# Editing a nanobody against a resolvase/invertase-type recombinase catalytic domain-containing protein

Target sequence: MLRPAFTQHLADTLLAGKHVNLISPHGRGRRQTLLDLETLLDDVVVRKIDLKREQNKWQSWLEDTLILSVQVIVIIHNFDVYFRSTIELDLERLSQQNNLTFLCIVEHEITHNVYSVQSIILPL

Starting nanobody, numbered sequentially: EVQLVESGGGLVRAGGSLRLSCAASLRTLPGIVTVVGWFRQDPGKEREFVAAIQWGTGFTSYPDSVKGRFTISKDNARNAVYLQMNNLKPEDTAVYYCAVIEIERYGIDEETYWGQGTQVTVSS

This is the structural model for those sequences.
């Protein structure tokens, strides 16, 4: 595991139902840490979407995810490139559900969050 | 194949309590999240979500219509799930079904196994 203490803290935060914007500056090497994170998300449903490649699937993907009455950790890649009023408003509405927890991957801090979210910087 | 047996239904006066039980032949499968839940159905209506518990984490979920009145719990040793229903109302009258939902942790596929149902009748 590349960043064991950080990865465990991130997992614990998400499992506690706290929304996170993970700030992964360009070239910091987040891929292995995100793979390691998924091994620590025991017995929860994980849903992933890459907004750079799949934003046109957002509504159907969202509907398939929302019918679950279980704890779901939603990992949204490239969130800072594609945060639009529709997607951000959907997340605001959905952040009020206690079964969904968002991990939004960004390269830069977002200063206009419309819901309660923690910003966490991927360490060196 | 998962097998389920519900019990504990019956007739009760408004304001009363019932405890439903579901014994399930649960299985541990790699990459599968197991949820046990209760659903109810009035004649002529669609099946309604009532309560769920994630077997591995103990995370519980309820709709607003039963929050504070119904409590789902589990017994790991018996592979059993219970629904404590308090302050029952005539609107809670329905056939109650236990369900085991096996959800792919990273995929979109799920398989649901249903019990035969138990009648709950709440009289004025």

All structures and binding outcomes here are computed predictions, not measurements.

## Candidate 1: G56S, T57D, I103V, R105S

Would these four edits be a step backward for the binder?

Yes, predicted binding worsens. CDR2 gains a hydroxyl and an acid, while CDR3 loses bulk and a positive charge. Neither design docks reliably, so contacts cannot explain the result. The starting nanobody remains the template, the best design so far.

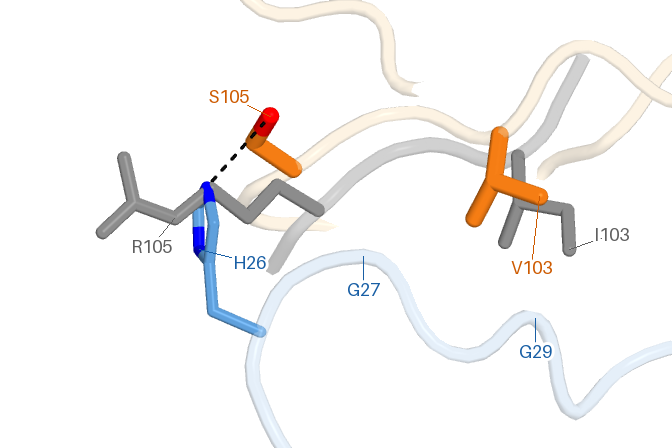
R105S and I103V near target H26, G27 and G29, with old side chains gray, new ones orange and target residues blue. These views use one predicted model apiece and draw its polar contacts as dashes; the text counts only contacts that most of the models share.

## Candidate 2: A52S

Judge the A52S candidate: does binding drop?

No, it is predicted to hold steady. The edit adds a hydroxyl in CDR2, and the binder's placement is uncertain either way. The template keeps A52.

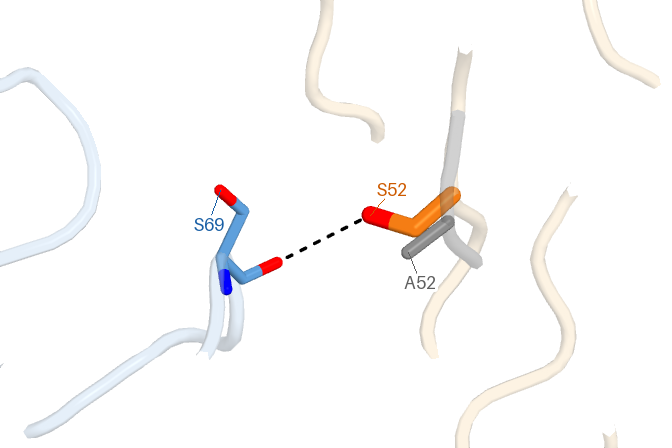
A52S near target S69.

## Candidate 3: F59K

True or false: relative to the template, F59K would favor binding.

False; it is predicted to disfavor binding. Trading a CDR2 aromatic ring for a charge may remove useful nonpolar surface, though no dependable structure supports this. F59 stays.

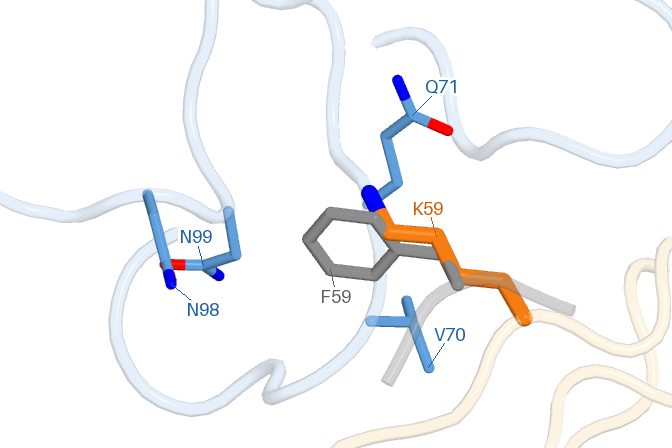
F59K near target V70, Q71, N98 and N99.

## Candidate 4: V35W

Is binding impaired by V35W?

Yes, modelled binding is impaired. Tryptophan may be too bulky for this CDR1 position, but neither residue's contacts can be assigned. V35 stays.

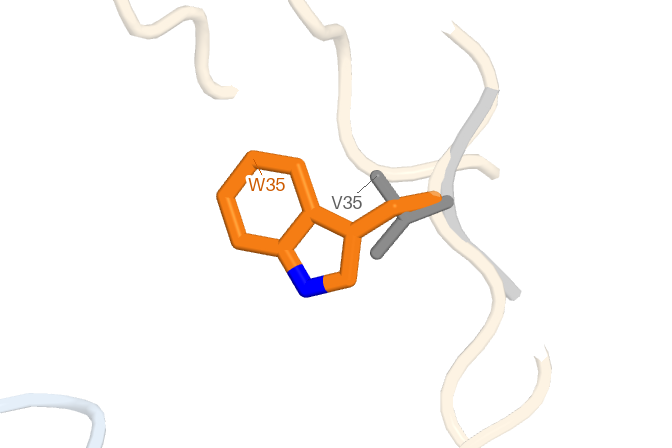
V35W, with no target residue close enough to draw.

## Candidate 5: V33G, V35Y, G56F, I103D

Does the candidate with these four edits bind better than the template?

No, it is predicted to be a poorer binder and is set aside. All three CDRs change together, and without a trustworthy placement the cause stays open.

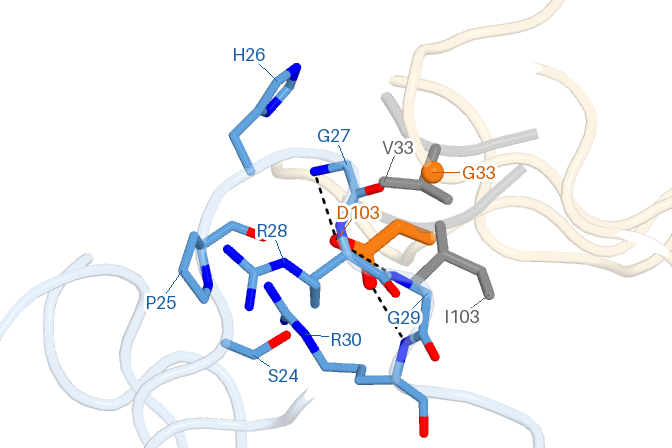
I103D and V33G near target residues S24 through R30.

## Candidate 6: F59M, E104D, R105L, G107S

Might this combination be expected to bind more poorly?

Yes, poorer binding is expected. CDR2 loses a ring, while CDR3 loses a positive charge and a flexible glycine and has an acid shortened. The docking is too uncertain to say which matters, and the template stands.

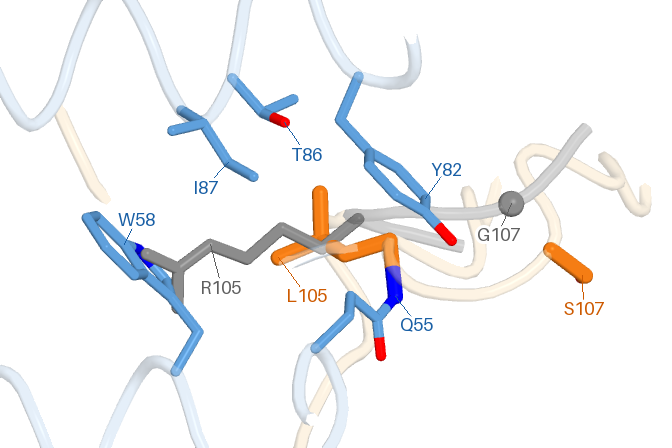
R105L and G107S near target Q55, W58 and Y82.

## Candidate 7: V35I, T57G, S61E, I108L

Would these edits set the binder back?

Yes, computed binding worsens. Conservative swaps in CDR1 and CDR3 accompany a new glycine and an acid in CDR2. No reliable contacts account for the loss, and none of the edits is kept.

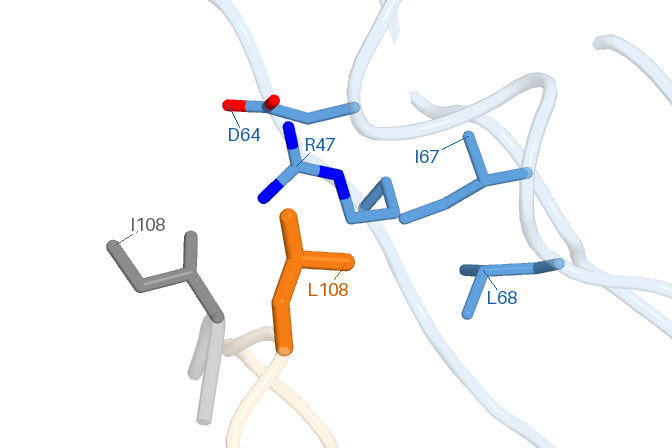
I108L near target R47, D64, I67 and L68.

## Candidate 8: V33Y

Consider V33Y: does binding to the target drop?

Yes, predicted binding drops. A large aromatic may fit this CDR1 site less well than compact valine, although the binder's placement remains unresolved. V33 stays.

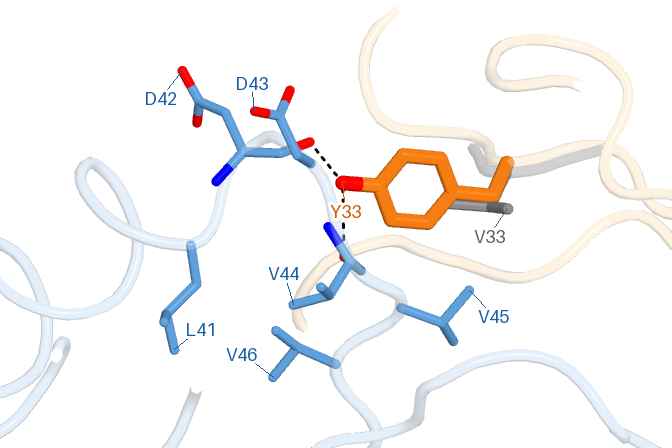
V33Y near target residues L41 through V46.

## Candidate 9: R105K

True or false: R105K would favor binding relative to the template.

True; predicted binding improves, and the binder now has a credible position on the target. In CDR3, K105 hydrogen-bonds to the backbone of target E38 and L41 and rests against L41 and V46. Its own backbone hydrogen-bonds to the backbone of target V46 and to R47.

Both side chains are positive, so shape probably matters: lysine's compact amine may fit among backbone carbonyls better than arginine's broad guanidinium. K105 enters the template.

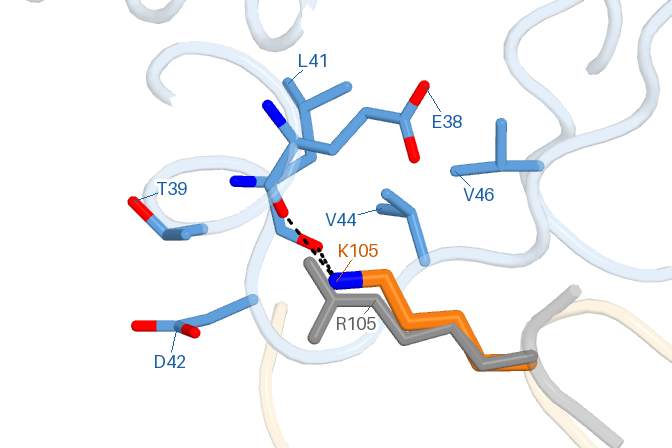
R105K near target E38, L41 and V46.

## Candidate 10: K105V

Does K105V impair binding?

Yes, predicted binding is severely impaired, and the docking becomes uncertain again. Valine has neither the reach nor the amine to bond with the backbone of target E38 and L41, which likely explains the loss. K105 stays.

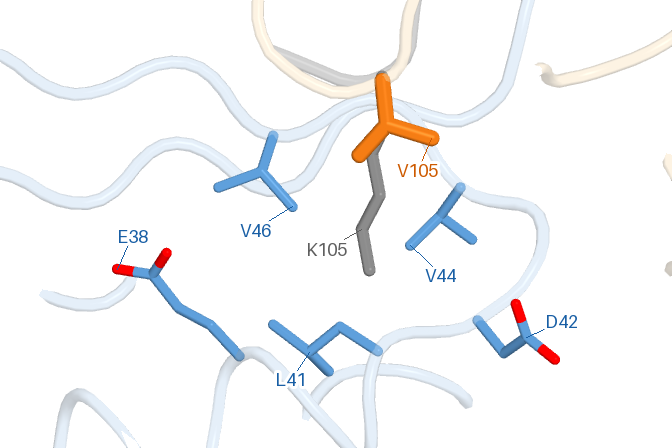
K105V near target E38, L41 and V46.

## Candidate 11: V35G

Is the V35G candidate a better binder than the template?

No, it is predicted to be far poorer. V35 in CDR1 lies against target V70, whereas the glycine version cannot be placed reliably. Removing the side chain may cost a hydrophobic contact and loosen the loop. V35 is retained.

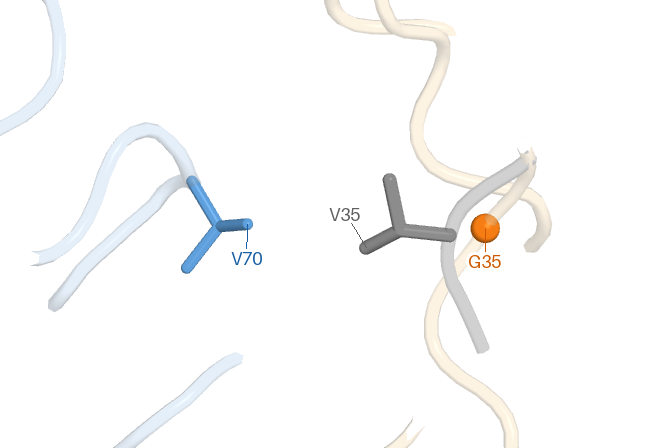
V35G near target V70.

## Candidate 12: S61P, I103L, E104Q, G107P

Might these four edits be expected to weaken binding?

Yes, much poorer binding is expected. In the template, S61 in CDR2 grazes target S69. In CDR3, I103 meets target V70, E104 brushes target R47, and the G107 backbone hydrogen-bonds to that arginine.

The candidate has no dependable placement and is dropped. Proline restricts the backbone and could disrupt the bond at 107, but no edit is isolated.

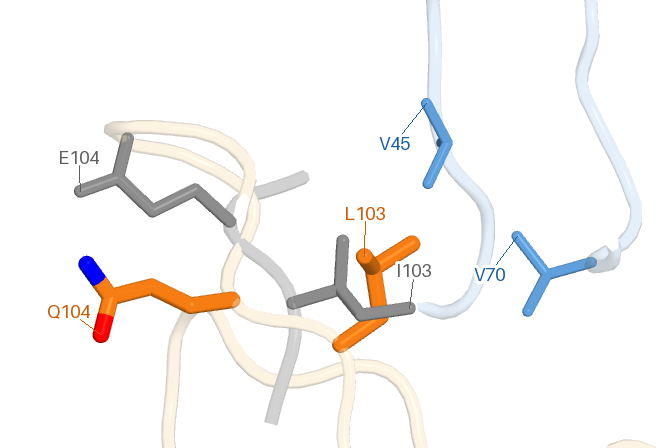
I103L and E104Q near target V45 and V70.

## Candidate 13: A52S

Would A52S be a step backward for the template carrying K105?

No, it is a predicted step forward. Neither residue at this CDR2 position contacts the target consistently, so the effect seems indirect. Binder I108 gains contact with target R47, and binder E110 with target L68 and the S69 backbone, while binder F59 leaves target V70.

The same edit was neutral earlier, suggesting that its value depends on K105. S52 joins the template.

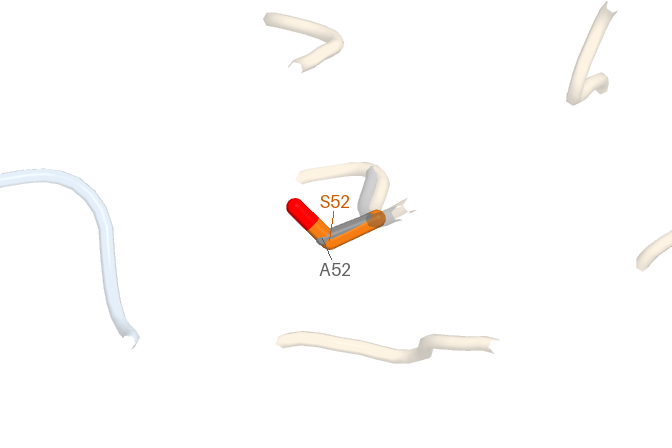
A52S, with no target residue within drawing range.

## Candidate 14: T57W, F59V, I101Y, E110K

Judge these edits together: does binding drop?

Yes, computed binding drops steeply. In the template's CDR2, T57 touches target D43 and F59 touches target Q71. In CDR3, I101 skims target S69 and V70, while E110 hydrogen-bonds to both.

The candidate cannot be placed with confidence. Crowding by the new aromatics or loss of the F59 ring could contribute, but the four effects cannot be separated. The template stands.

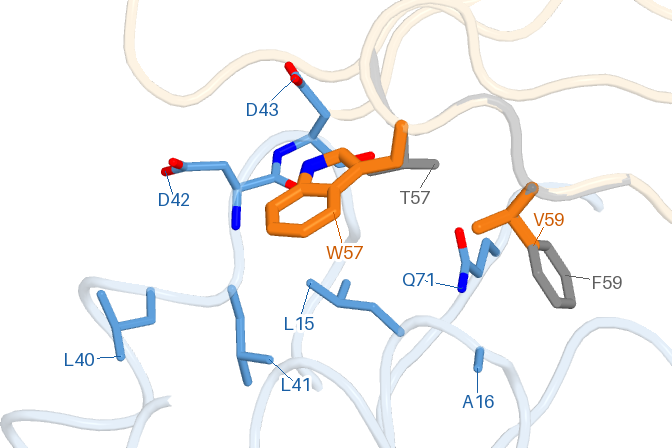
T57W and F59V near target L15, D43 and Q71.

## Candidate 15: G56H, S61I, I108N, E110R

True or false: these four edits would favor binding over the template.

True, by a large predicted margin. In CDR2, G56 only grazes target D43, whereas H56 rests against it and bonds to it through the binder backbone. S61 brushes target N98, whereas I61 nestles among V70, Q71, N98 and N99.

In CDR3, I108 lies against target R47 and D64, while N108 only skims R47. R110 exchanges glutamate's contacts with target L68, S69 and V70 for a salt bridge to target D64 and contact with L66.

The binder shifts: its V35 reaches target S69, its framework F39 meets target T65 and L66, and its I103 leaves target V70. Charge pairing and broader nonpolar contact plausibly help, though this comparison credits no single edit. All four enter the template.

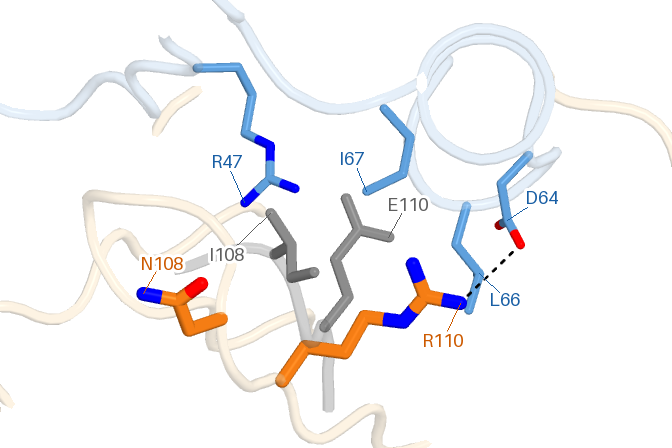
E110R and I108N near target R47, D64, L66 and I67.

## Candidate 16: S52D

Is binding impaired by S52D?

Yes, modelled binding is greatly impaired. In the shifted template, S52 sits against target S69 and hydrogen-bonds to its backbone, while D52 makes only glancing contact. Despite new contacts elsewhere, binder V35 loses target S69, and binder F39 loses target T65 and L66.

Charged aspartate is larger and cannot donate a hydrogen bond as serine does, which may make it a poor fit. S52 stays.

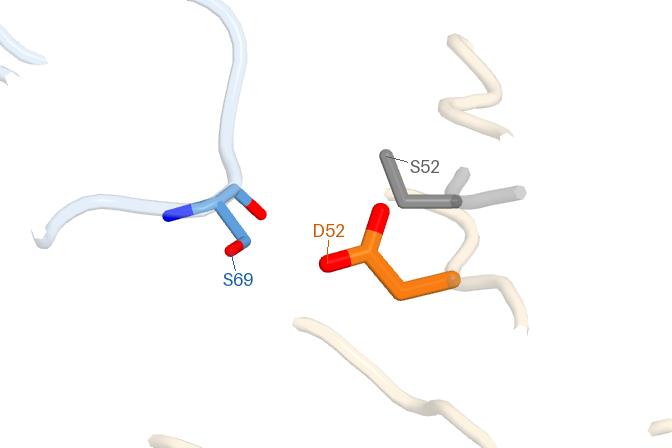
S52D near target S69.

## Candidate 17: T34W

Does T34W make a better binder than the template?

No, it makes a far poorer one in the prediction. T34 in CDR1 lightly touches target D43, and W34 finds no lasting partner. Binder F59 and I103 gain contacts, but V35, F39 and F49 part from target S69, T65 and L68, respectively.

Local contacts explain little, although the bulky ring may reshape the loop and tilt the binder. T34 stays.

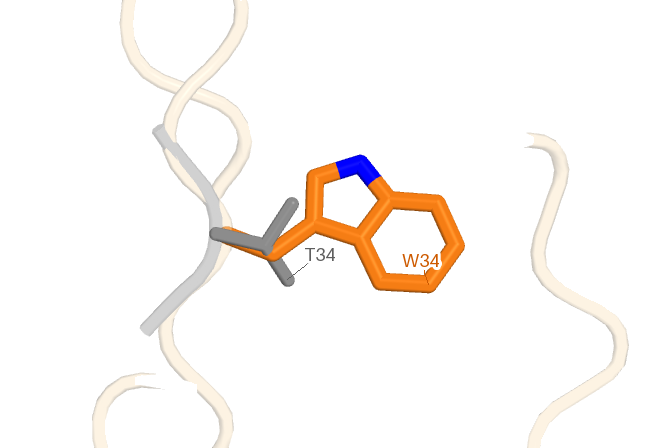
T34W, with no target residue near enough to show.

## Candidate 18: H56G

Might H56G be expected to bind the target more poorly?

Yes, far poorer binding is expected. Glycine keeps the backbone hydrogen bond to target D43 but loses histidine's packing there. Binder Q54, I61 and I103 gain contacts around target S69 and V70, while V35, F39 and F49 lose contacts along the target helix.

This reversal shows that H56 matters in the template, perhaps by steadying the binder's orientation. H56 stays.

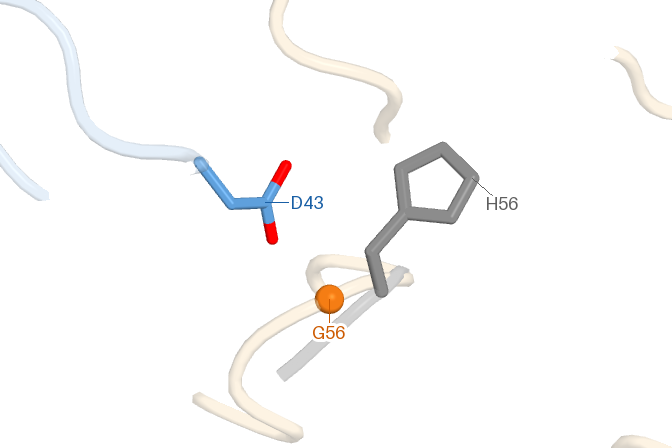
H56G near target D43.

## The final design and what the target wants

Candidate 15 is the overall best, with far better predicted binding than the start. It carries A52S, G56H, S61I, R105K, I108N and E110R.

Final sequence: EVQLVESGGGLVRAGGSLRLSCAASLRTLPGIVTVVGWFRQDPGKEREFVASIQWHTGFTIYPDSVKGRFTISKDNARNAVYLQMNNLKPEDTAVYYCAVIEIEKYGNDRETYWGQGTQVTVSS

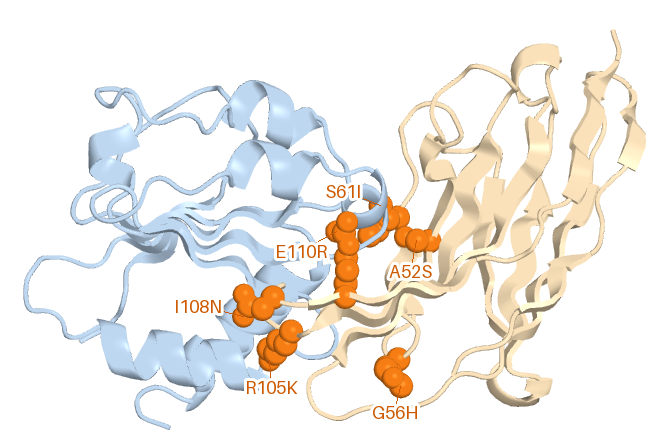
The final complex, with the target pale blue, the binder pale orange and side chains that differ from the start as orange spheres.

In CDR3, the predictions favor lysine at 105 to reach the backbone of target E38 and L41, with the backbone of binder residues 105–107 bonding along target V46 and R47. In CDR2, they favor a small hydroxyl at 52 for target S69 and histidine at 56 against target D43. A hydrophobic residue at 61 and a positive one at 110, facing target D64, are supported only as part of a combination.

Nonpolar side chains complete the modelled interface. Binder V33 and I103 meet target V45, V35 meets target S69 and V70, and F59 meets target Q71. Framework F39, F49 and W114 cover the target helix around L66 and L68.

The predictions disfavor arginine or valine at 105, aspartate at 52, glycine at 35 or 56, and tryptophan at 34. Large aromatics at 33 or 35 and lysine at 59 also fare poorly, though only the starting design carries those tests.